Editing a nanobody against the ATP synthase epsilon chain

The target is the ATP synthase epsilon chain from Chloroflexota: MPVQFEIVTQERLVYSEKVDMVVVDGLDGRLGILPNHSQLLTGLKVSELLVRRGKIEEVFAVSGGVLDVRPDRILVLADTAEHSDEIDLKRADEARKRAEKFLETQWRAAASTAESQLDMMSALRRANVRLRVGRQRRGTLGAMTFEETS

The starting nanobody, numbered sequentially like the target, is: QVQLVESGGGLVQAGGSLRLSCAASGFISNILSMGWYRQAPGKEREFVAAILTAVPVTYYADSVKGRFTISRDNAKNTVYLQMNSLKPEDTAVYYCAVQALPSRRSRKVKFYWGQGTQVTVSS

Modelled complex:
């Protein structure tokens, strides 16, 4: 039996469907969530979020927020969330390049940096996830795997 | 106490190779990035290479691109610098550098420096 899954941001309801599986990175590692999963509340990393619904797989880029799992529903409250079809690959690539250049400049200067370096590291992670998600063929089954590595 | 211990330096002929290692210990918080600088006698310290810990991003000085490769082992908090096609101009003391938060509550990144290892490239 599928489970109700929703992705919500401060601005909109991004996704609402009954699904067979959700895969996402929580703070403690990658999670694969099936229907009737025990209760779980955890923070989210910047990650790809995979949704399986029958033979359909959909992929989202999510950043920040909270994953709330119950046996009868799964909720993602995300700071940002984008379906693979929504991602502007050119702008994501430009964001990646800007973050990389900023971080390189900090290293070349050997300067102790304030909080902006942490923000730029997060921006780089998000841009890389957005590029990965946007490059996958949208609506295509089997684009991602559940391999865990130690 | 935070410690950075470099090893792998030495004397090598031009065209040769060396591999530097730097083991980091005593850090309370996560290390954000690791890298290398060098200083030749009478010159200012200069950037060589850096690697980020959370994403696979590397940076290189123009003078070493294509010849040097930085890598790391997260399990050991160790960064490596593989130096190939060495030139006399690469002769310097090589310093390991680490960026980390000094405490779990801090959001201000600090640089930490090793004591250096000598690399001498003879012609």
């Amino acid at each position: 039996m599928p489970v109700q899954f929703e992705i919500v941001t401060q601005e909109r309801l991004v996704y609402s469907e009954k699904v067979d599986m959700v895969v996402v990175d929580g703070l403690d590692g990658r999670l694969g969530i099936l229907p009737n999963h025990s209760q779980l509340l955890t923070g989210l990393k910047v990650s790809e979020l995979l949704v399986r619904r029958g033979k359909i797989e959909e992929v989202f880029a999510v950043s920040g927020g909270v994953l709330d799992v119950r046996p009868d529903r799964i909720l993602v409250l995300a700071d940002t969330a984008e379906h693979s079809d929504e991602i502007d690959l050119k702008r994501a690539d430009e964001a990646r390049k800007r973050a990389e250049k900023f971080l390189e400049t900090q290293w070349r200067a050997a300067a102790s940096t304030a909080e902006s370096q942490l923000d730029m590291m997060s921006a780089l992670r998000r841009a890389n996830v957005r590029l990965r998600v946007g490059r996958q063929r949208r609506g295509t089954l089997g684009a991602m795997t559940f391999e865990e590595t130690s | 106490q935070v410690q950075l211990v470099e090893s792998g330096g030495g004397l090598v002929q031009a065209g040769g190779s060396l591999r530097l290692s730097c083991a980091a210990s005593g850090f309370i918080s996560n290390i954000l990035s690791m890298g290398w600088y060098r200083q030749a006698p009478g010159k200012e310290r200069e950037f060589v290479a850096a690697i980020l810990t959370a994403v696979p991003v590397t940076y290189y000085a123009d003078s070493v691109k294509g010849r040097f490769t930085i890598s790391r082992d997260n399990a050991k908090n160790t960064v490596y610098l593989q130096m190939n096609s060495l030139k006399p101009e690469d002769t310097a003391v090589y310093y390991c550098a680490v960026q980390a938060l000094p405490s779990r509550r801090s959001r201000k990144v600090k640089f930490y420096w090793g004591q250096g290892t000598q690399v001498t490239v003879s012609s």

Every structure and outcome here is a computational prediction, and none comes from an experiment.

Our first mutant makes two edits in the nanobody's CDR3 loop, Arg107→Met and Val109→Leu, and it scores far below the starting design. Originally, the arginine forms salt bridges with the target's Glu115 and Asp119, while the valine rests against target Gln117 and Leu118. Methionine cannot pair with those charges, which may matter, but the mutant cannot be placed reliably on the target. The starting design remains the current lead.

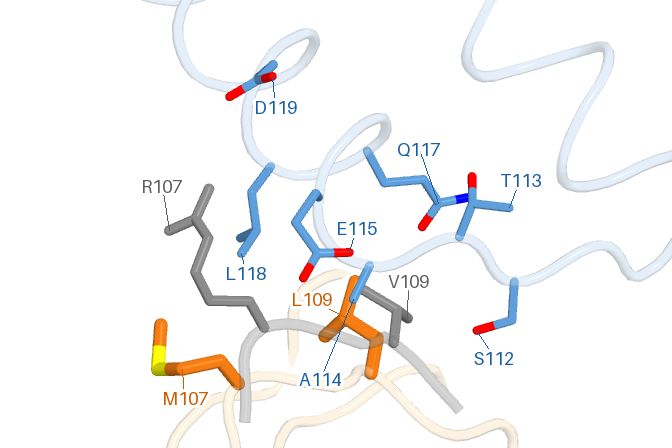
Val109→Leu and Arg107→Met are shown with old side chains in gray, new ones in orange, and target residues, including Glu115, Leu118 and Asp119, in blue. Here and below, any dashes link polar atoms that lie close in one sampled model; the discussion ignores those that don't recur across predictions.

Next we combine Leu52→Ile and Tyr59→Lys in CDR2 with Phe111→Leu in CDR3. Predicted affinity decreases sharply. In the current lead, Leu52 touches target Met121, Tyr59 lies along target Glu100, Leu103 and Glu104, and Phe111 meets target Trp107, Ala110 and Ala111. Losing aromatic surface could be costly, though no dependable structure emerges to show it.

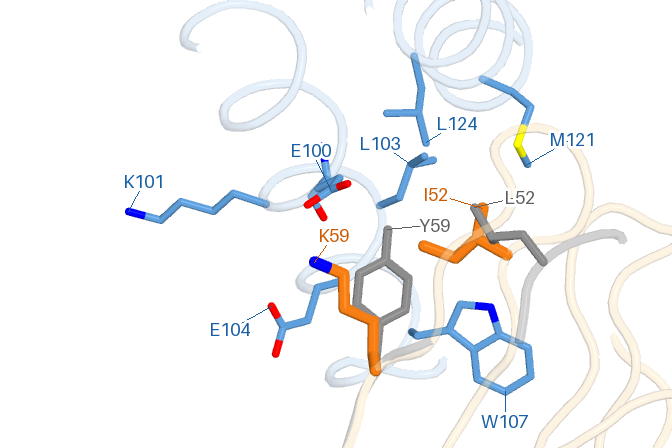
Tyr59→Lys and Leu52→Ile are overlaid on the earlier pose, near target Glu100, Glu104 and Met121.

Together, Ser33→Gln, Ala54→Leu and Arg107→Ser are predicted to weaken binding greatly. The small Ser33 of CDR1 hydrogen-bonds to target Trp107, whereas Ala54 of CDR2 only grazes target Arg125. Glutamine may crowd the tryptophan, and the arginine's charge is gone again, but the new arrangement is too uncertain to assign blame.

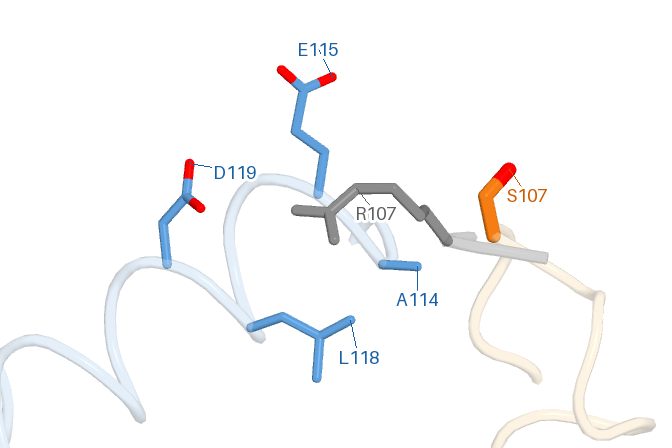
Arg107→Ser appears beside target Glu115, Leu118 and Asp119.

A mutant with Arg107→Val, Val109→Tyr and Phe111→Trp scores below the current lead. It removes the salt-bridging side chain and adds bulk where CDR3 meets target Leu118 and Trp107. Either change might hurt, and we have no trustworthy pose to distinguish them.

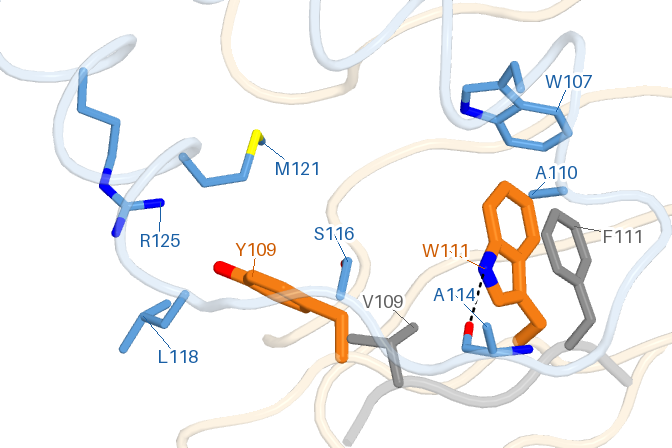
Phe111→Trp and Val109→Tyr are drawn with target Trp107, Ala110 and Leu118.

The single CDR3 edit Lys110→Glu leaves predicted affinity about the same. Lysine only brushes target Ser112, and glutamate finds no lasting partner, so charge seems to matter little at this fringe position. The edit is not kept.

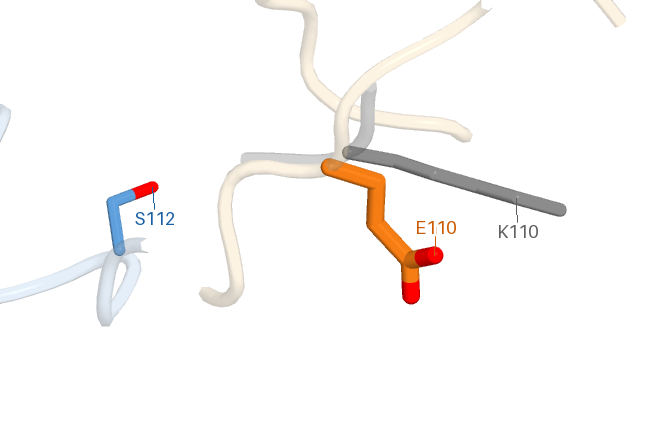
Lys110→Glu is shown with target Ser112.

Now take Gly35→Glu, Gln99→Glu and Phe111→Met, which are predicted to destabilize the complex severely. All three original residues border target Trp107, and Gln99, in CDR3, hydrogen-bonds to both it and target Gln117. Burying acidic groups beside a tryptophan is plausibly expensive, although the mutant yields no reliable geometry.

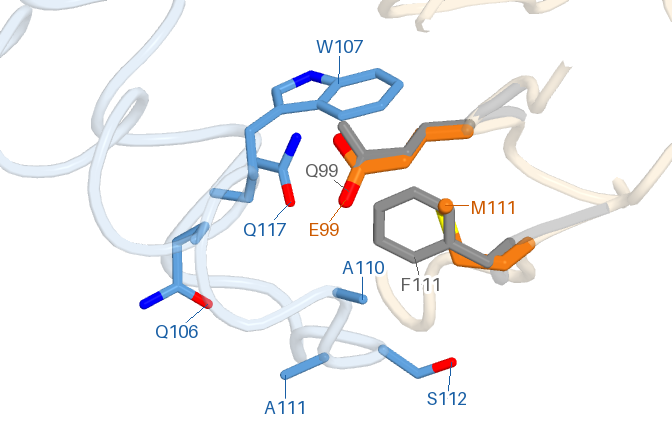
Gln99→Glu and Phe111→Met are superimposed on the earlier pose, with target Trp107, Ala110 and Gln117.

With Leu52→Trp alone, predicted affinity decreases steeply. Leucine makes a nonpolar contact with target Met121, and with tryptophan there the nanobody no longer settles convincingly on the target. The likely reading is that this spot lacks room for so large a ring system.

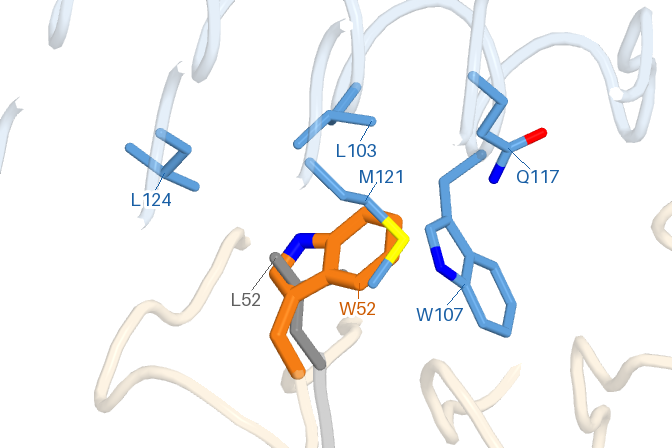
Leu52→Trp is seen among target Trp107, Met121 and Leu124.

The combination of Gly35→Ala, Arg107→Tyr and Phe111→Ile scores far below the current lead. It adds a methyl group and removes a ring near target Trp107, and it withdraws the positive charge facing target Glu115 and Asp119. Its own contacts cannot be read with confidence. Every replacement of the nanobody's Arg107 so far has fared poorly, but always alongside other edits.

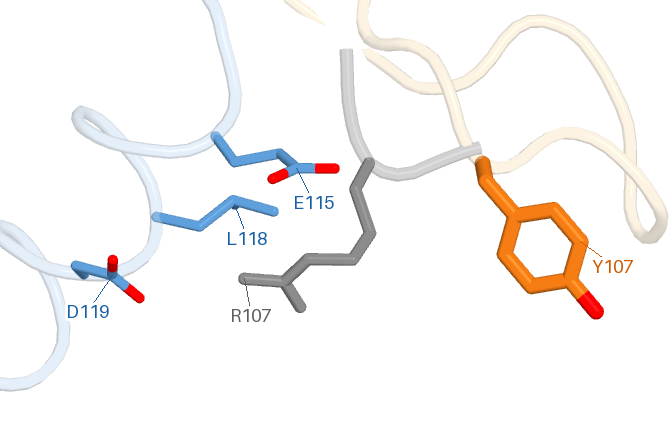
Arg107→Tyr is laid onto the earlier pose beside target Glu115, Leu118 and Asp119.

Pairing Leu52→Ile with Ala97→Leu is predicted to weaken binding. Isoleucine still touches target Met121, and the new leucine at the base of CDR3 still touches target Trp107. Nearby, however, the nanobody's Gln99 loses its hydrogen bond to that tryptophan, and framework Trp113 leaves target Ala110, though framework Tyr37 gains a hydrogen bond to the backbone of target Arg108. Extra bulk at position 97 may be displacing its neighbours.

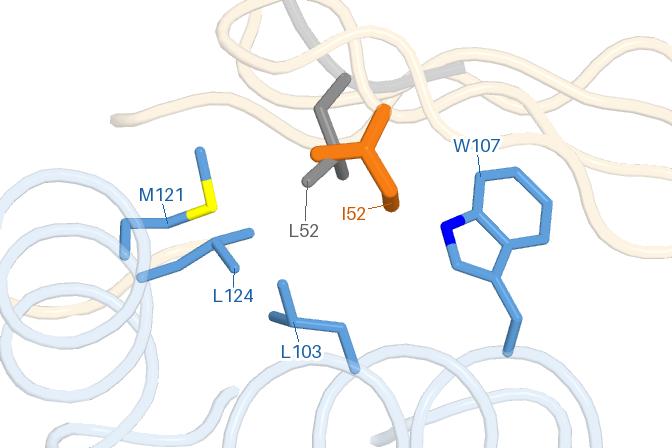
Leu52→Ile is shown with target Leu103, Trp107, Met121 and Leu124.

The next mutant carries Lys108→Glu and Phe111→Leu in CDR3, and predicted affinity increases. Glutamate sits against target Thr113, which lysine hardly reached. Leucine keeps the contact with target Ala110 and trades target Trp107 and Ala111 for Ser112. CDR3 may fit this target loop better, though we cannot credit either edit alone. Notice that Phe111→Leu also appeared in a mutant that fared badly, so a combination's result need not describe each member. This becomes the current lead.

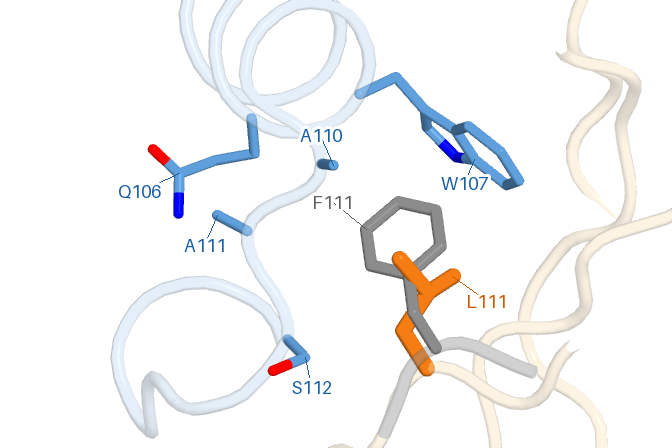
Phe111→Leu is drawn with target Trp107, Ala110, Ala111 and Ser112.

On that background, Val55→Glu in CDR2 is predicted to strengthen binding. Like valine, glutamate lies against target Leu124 and Arg125, but it also hydrogen-bonds to target Asn128. Its carbon stem apparently preserves the packing while its longer, polar tip reaches a partner further along the helix. We carry this edit forward.

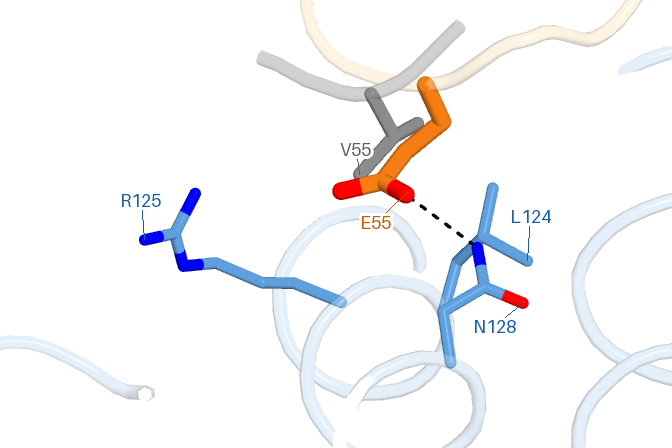
Val55→Glu appears with target Leu124, Arg125 and Asn128.

Adding Leu32→Phe and Gln99→Asn gives a mutant that scores below the current lead. In CDR1, phenylalanine meets target Leu118 more fully than leucine does, but the nanobody's Leu101 loses its own contact there. The shorter asparagine stays against target Trp107 while giving up the hydrogen bonds to it and to target Gln117. A new backbone hydrogen bond between nanobody Val109 and target Ser112 seems insufficient compensation.

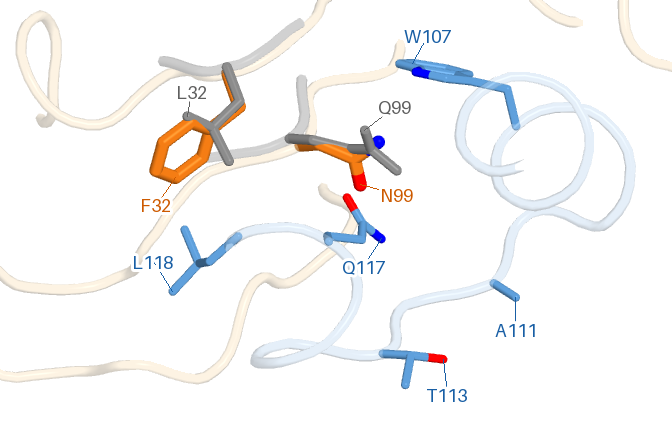
Gln99→Asn and Leu32→Phe are shown near target Trp107, Gln117 and Leu118.

Tyr59→Phe, Gln99→Asn and Leu101→Arg together are predicted to stabilize the complex. Lacking the hydroxyl, Phe59 gives up a hydrogen bond to the backbone of target Glu100, yet it keeps its packing along that helix and now reaches target Trp107. Arg101 lies against target Leu118 as leucine did, presumably through its carbon chain. Asn99 again lacks glutamine's hydrogen bonds, so they are dispensable in this setting. Fuller enclosure of the tryptophan may explain the gain, but no edit is isolated. All three enter the current lead.

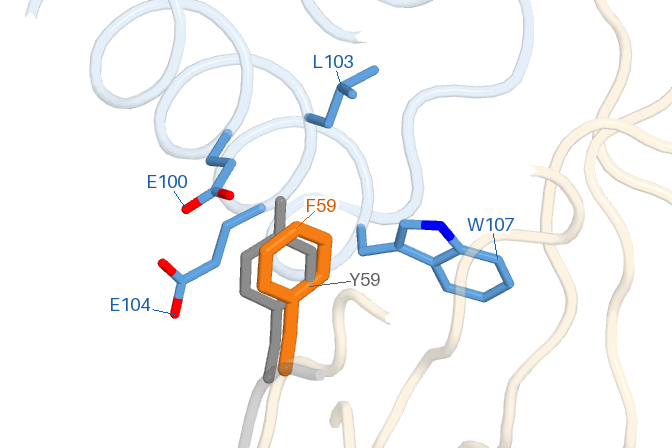
Tyr59→Phe is seen with target Glu100, Leu103, Glu104 and Trp107.

Lys110→Glu, made on this new background, scores about level with the current lead. Either side chain just skims target Ser112. Nanobody Asn99 picks up a hydrogen bond to target Gln117 without evident benefit, and the lysine stays.

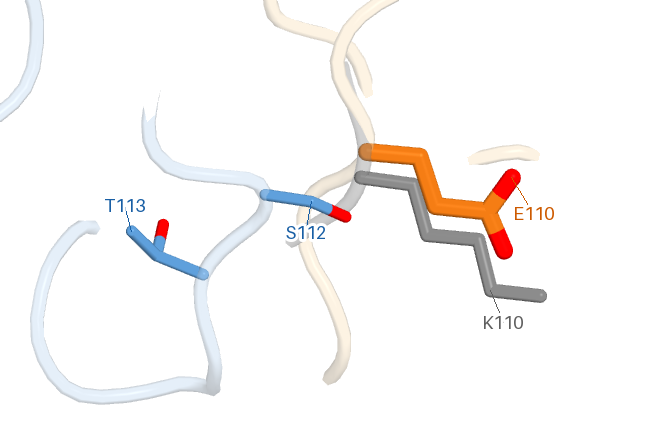
Lys110→Glu is drawn beside target Ser112 and Thr113.

When Arg105→Ser accompanies Lys110→Glu, predicted affinity is essentially unchanged. Position 105 of CDR3 has no persistent target contact before or after, and position 110 remains peripheral, which fits the result. Nanobody Val109 regains a backbone hydrogen bond with target Thr113, but neither edit is retained.

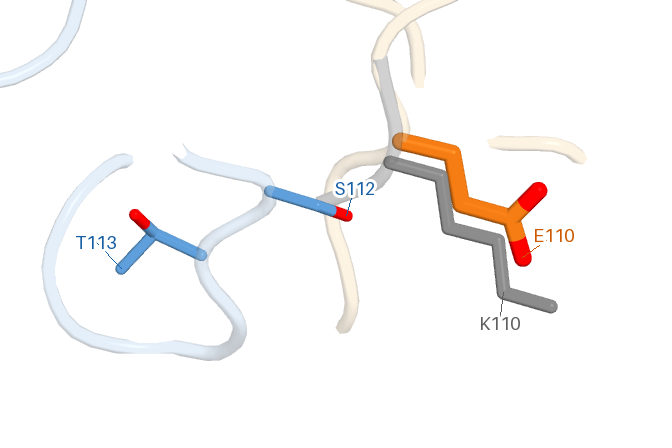
This mutant's Lys110→Glu edit is shown with target Ser112 and Thr113.

Ala54→Asn in CDR2 makes little difference to predicted binding. Asparagine lightly touches target Arg125, where alanine has no steady contact. Elsewhere, nanobody Glu55 gains a salt bridge with that arginine, and Asn99 a hydrogen bond to target Gln117. The contacts do not explain why no gain follows, and the current lead stands.

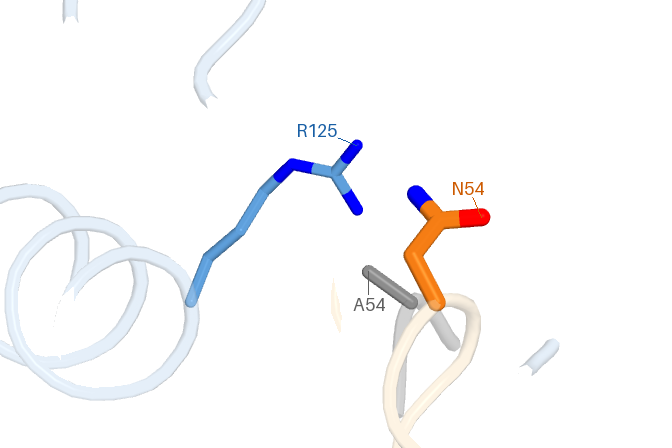
Ala54→Asn appears next to target Arg125.

Ala97→Phe is predicted to destabilize the complex greatly. The ring touches target Trp107, as alanine does, but nanobody Ser33 loses both its packing and its hydrogen bond there. Nanobody Leu52 now meets the tryptophan, and Glu55 leaves target Leu124 while forming a salt bridge with target Arg132. This suggests that bulk at position 97 shifts the whole interface, consistent with the earlier mutant containing leucine there.

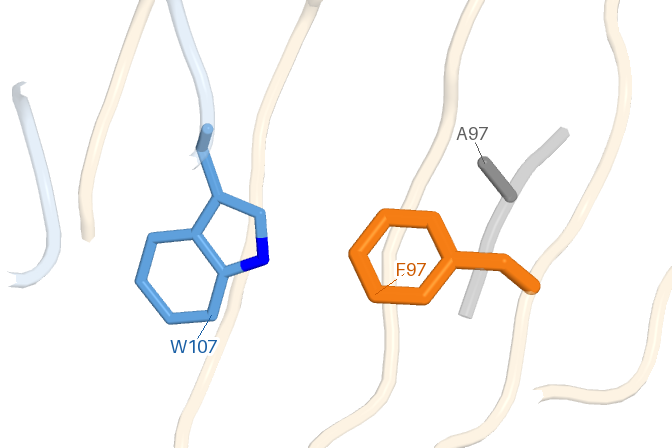
Ala97→Phe is shown with target Trp107.

The best design overall therefore carries Val55→Glu, Tyr59→Phe, Gln99→Asn, Leu101→Arg, Lys108→Glu and Phe111→Leu. It scores far above the start, and its interface is predicted with moderate confidence.

Its sequence is: QVQLVESGGGLVQAGGSLRLSCAASGFISNILSMGWYRQAPGKEREFVAAILTAEPVTFYADSVKGRFTISRDNAKNTVYLQMNSLKPEDTAVYYCAVNARPSRRSREVKLYWGQGTQVTVSS

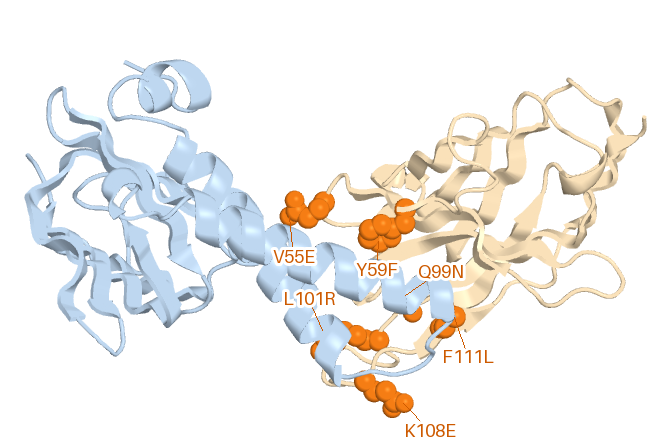
The final complex is shown with the target in pale blue, the nanobody in pale orange, and side chains that differ from the start as orange spheres.

So what does this target want from a binder? Above all, the predictions favor a close-fitting pocket for its Trp107. The nanobody builds one from small residues, Ser33, Ala50 and Ala97, and aromatic walls, Tyr37, Phe47 and Phe59, completed by Asn99 and Leu111. Along the target's next helix, they favor medium-sized nonpolar side chains, with nanobody Leu52 on target Met121 and nanobody Leu32 and Val109 on target Leu118. They also favor a glutamate at nanobody position 55 that can reach target Asn128, and probably an arginine at position 107 to pair with target Asp119.

The edits tried at nanobody positions 105 and 110, like asparagine at 54, offer little. The clearest things to avoid are large aromatic side chains at 52 and 97. On the weaker evidence of combined edits, the predictions also discourage removing the nanobody's Arg107 or placing acidic groups in the tryptophan pocket.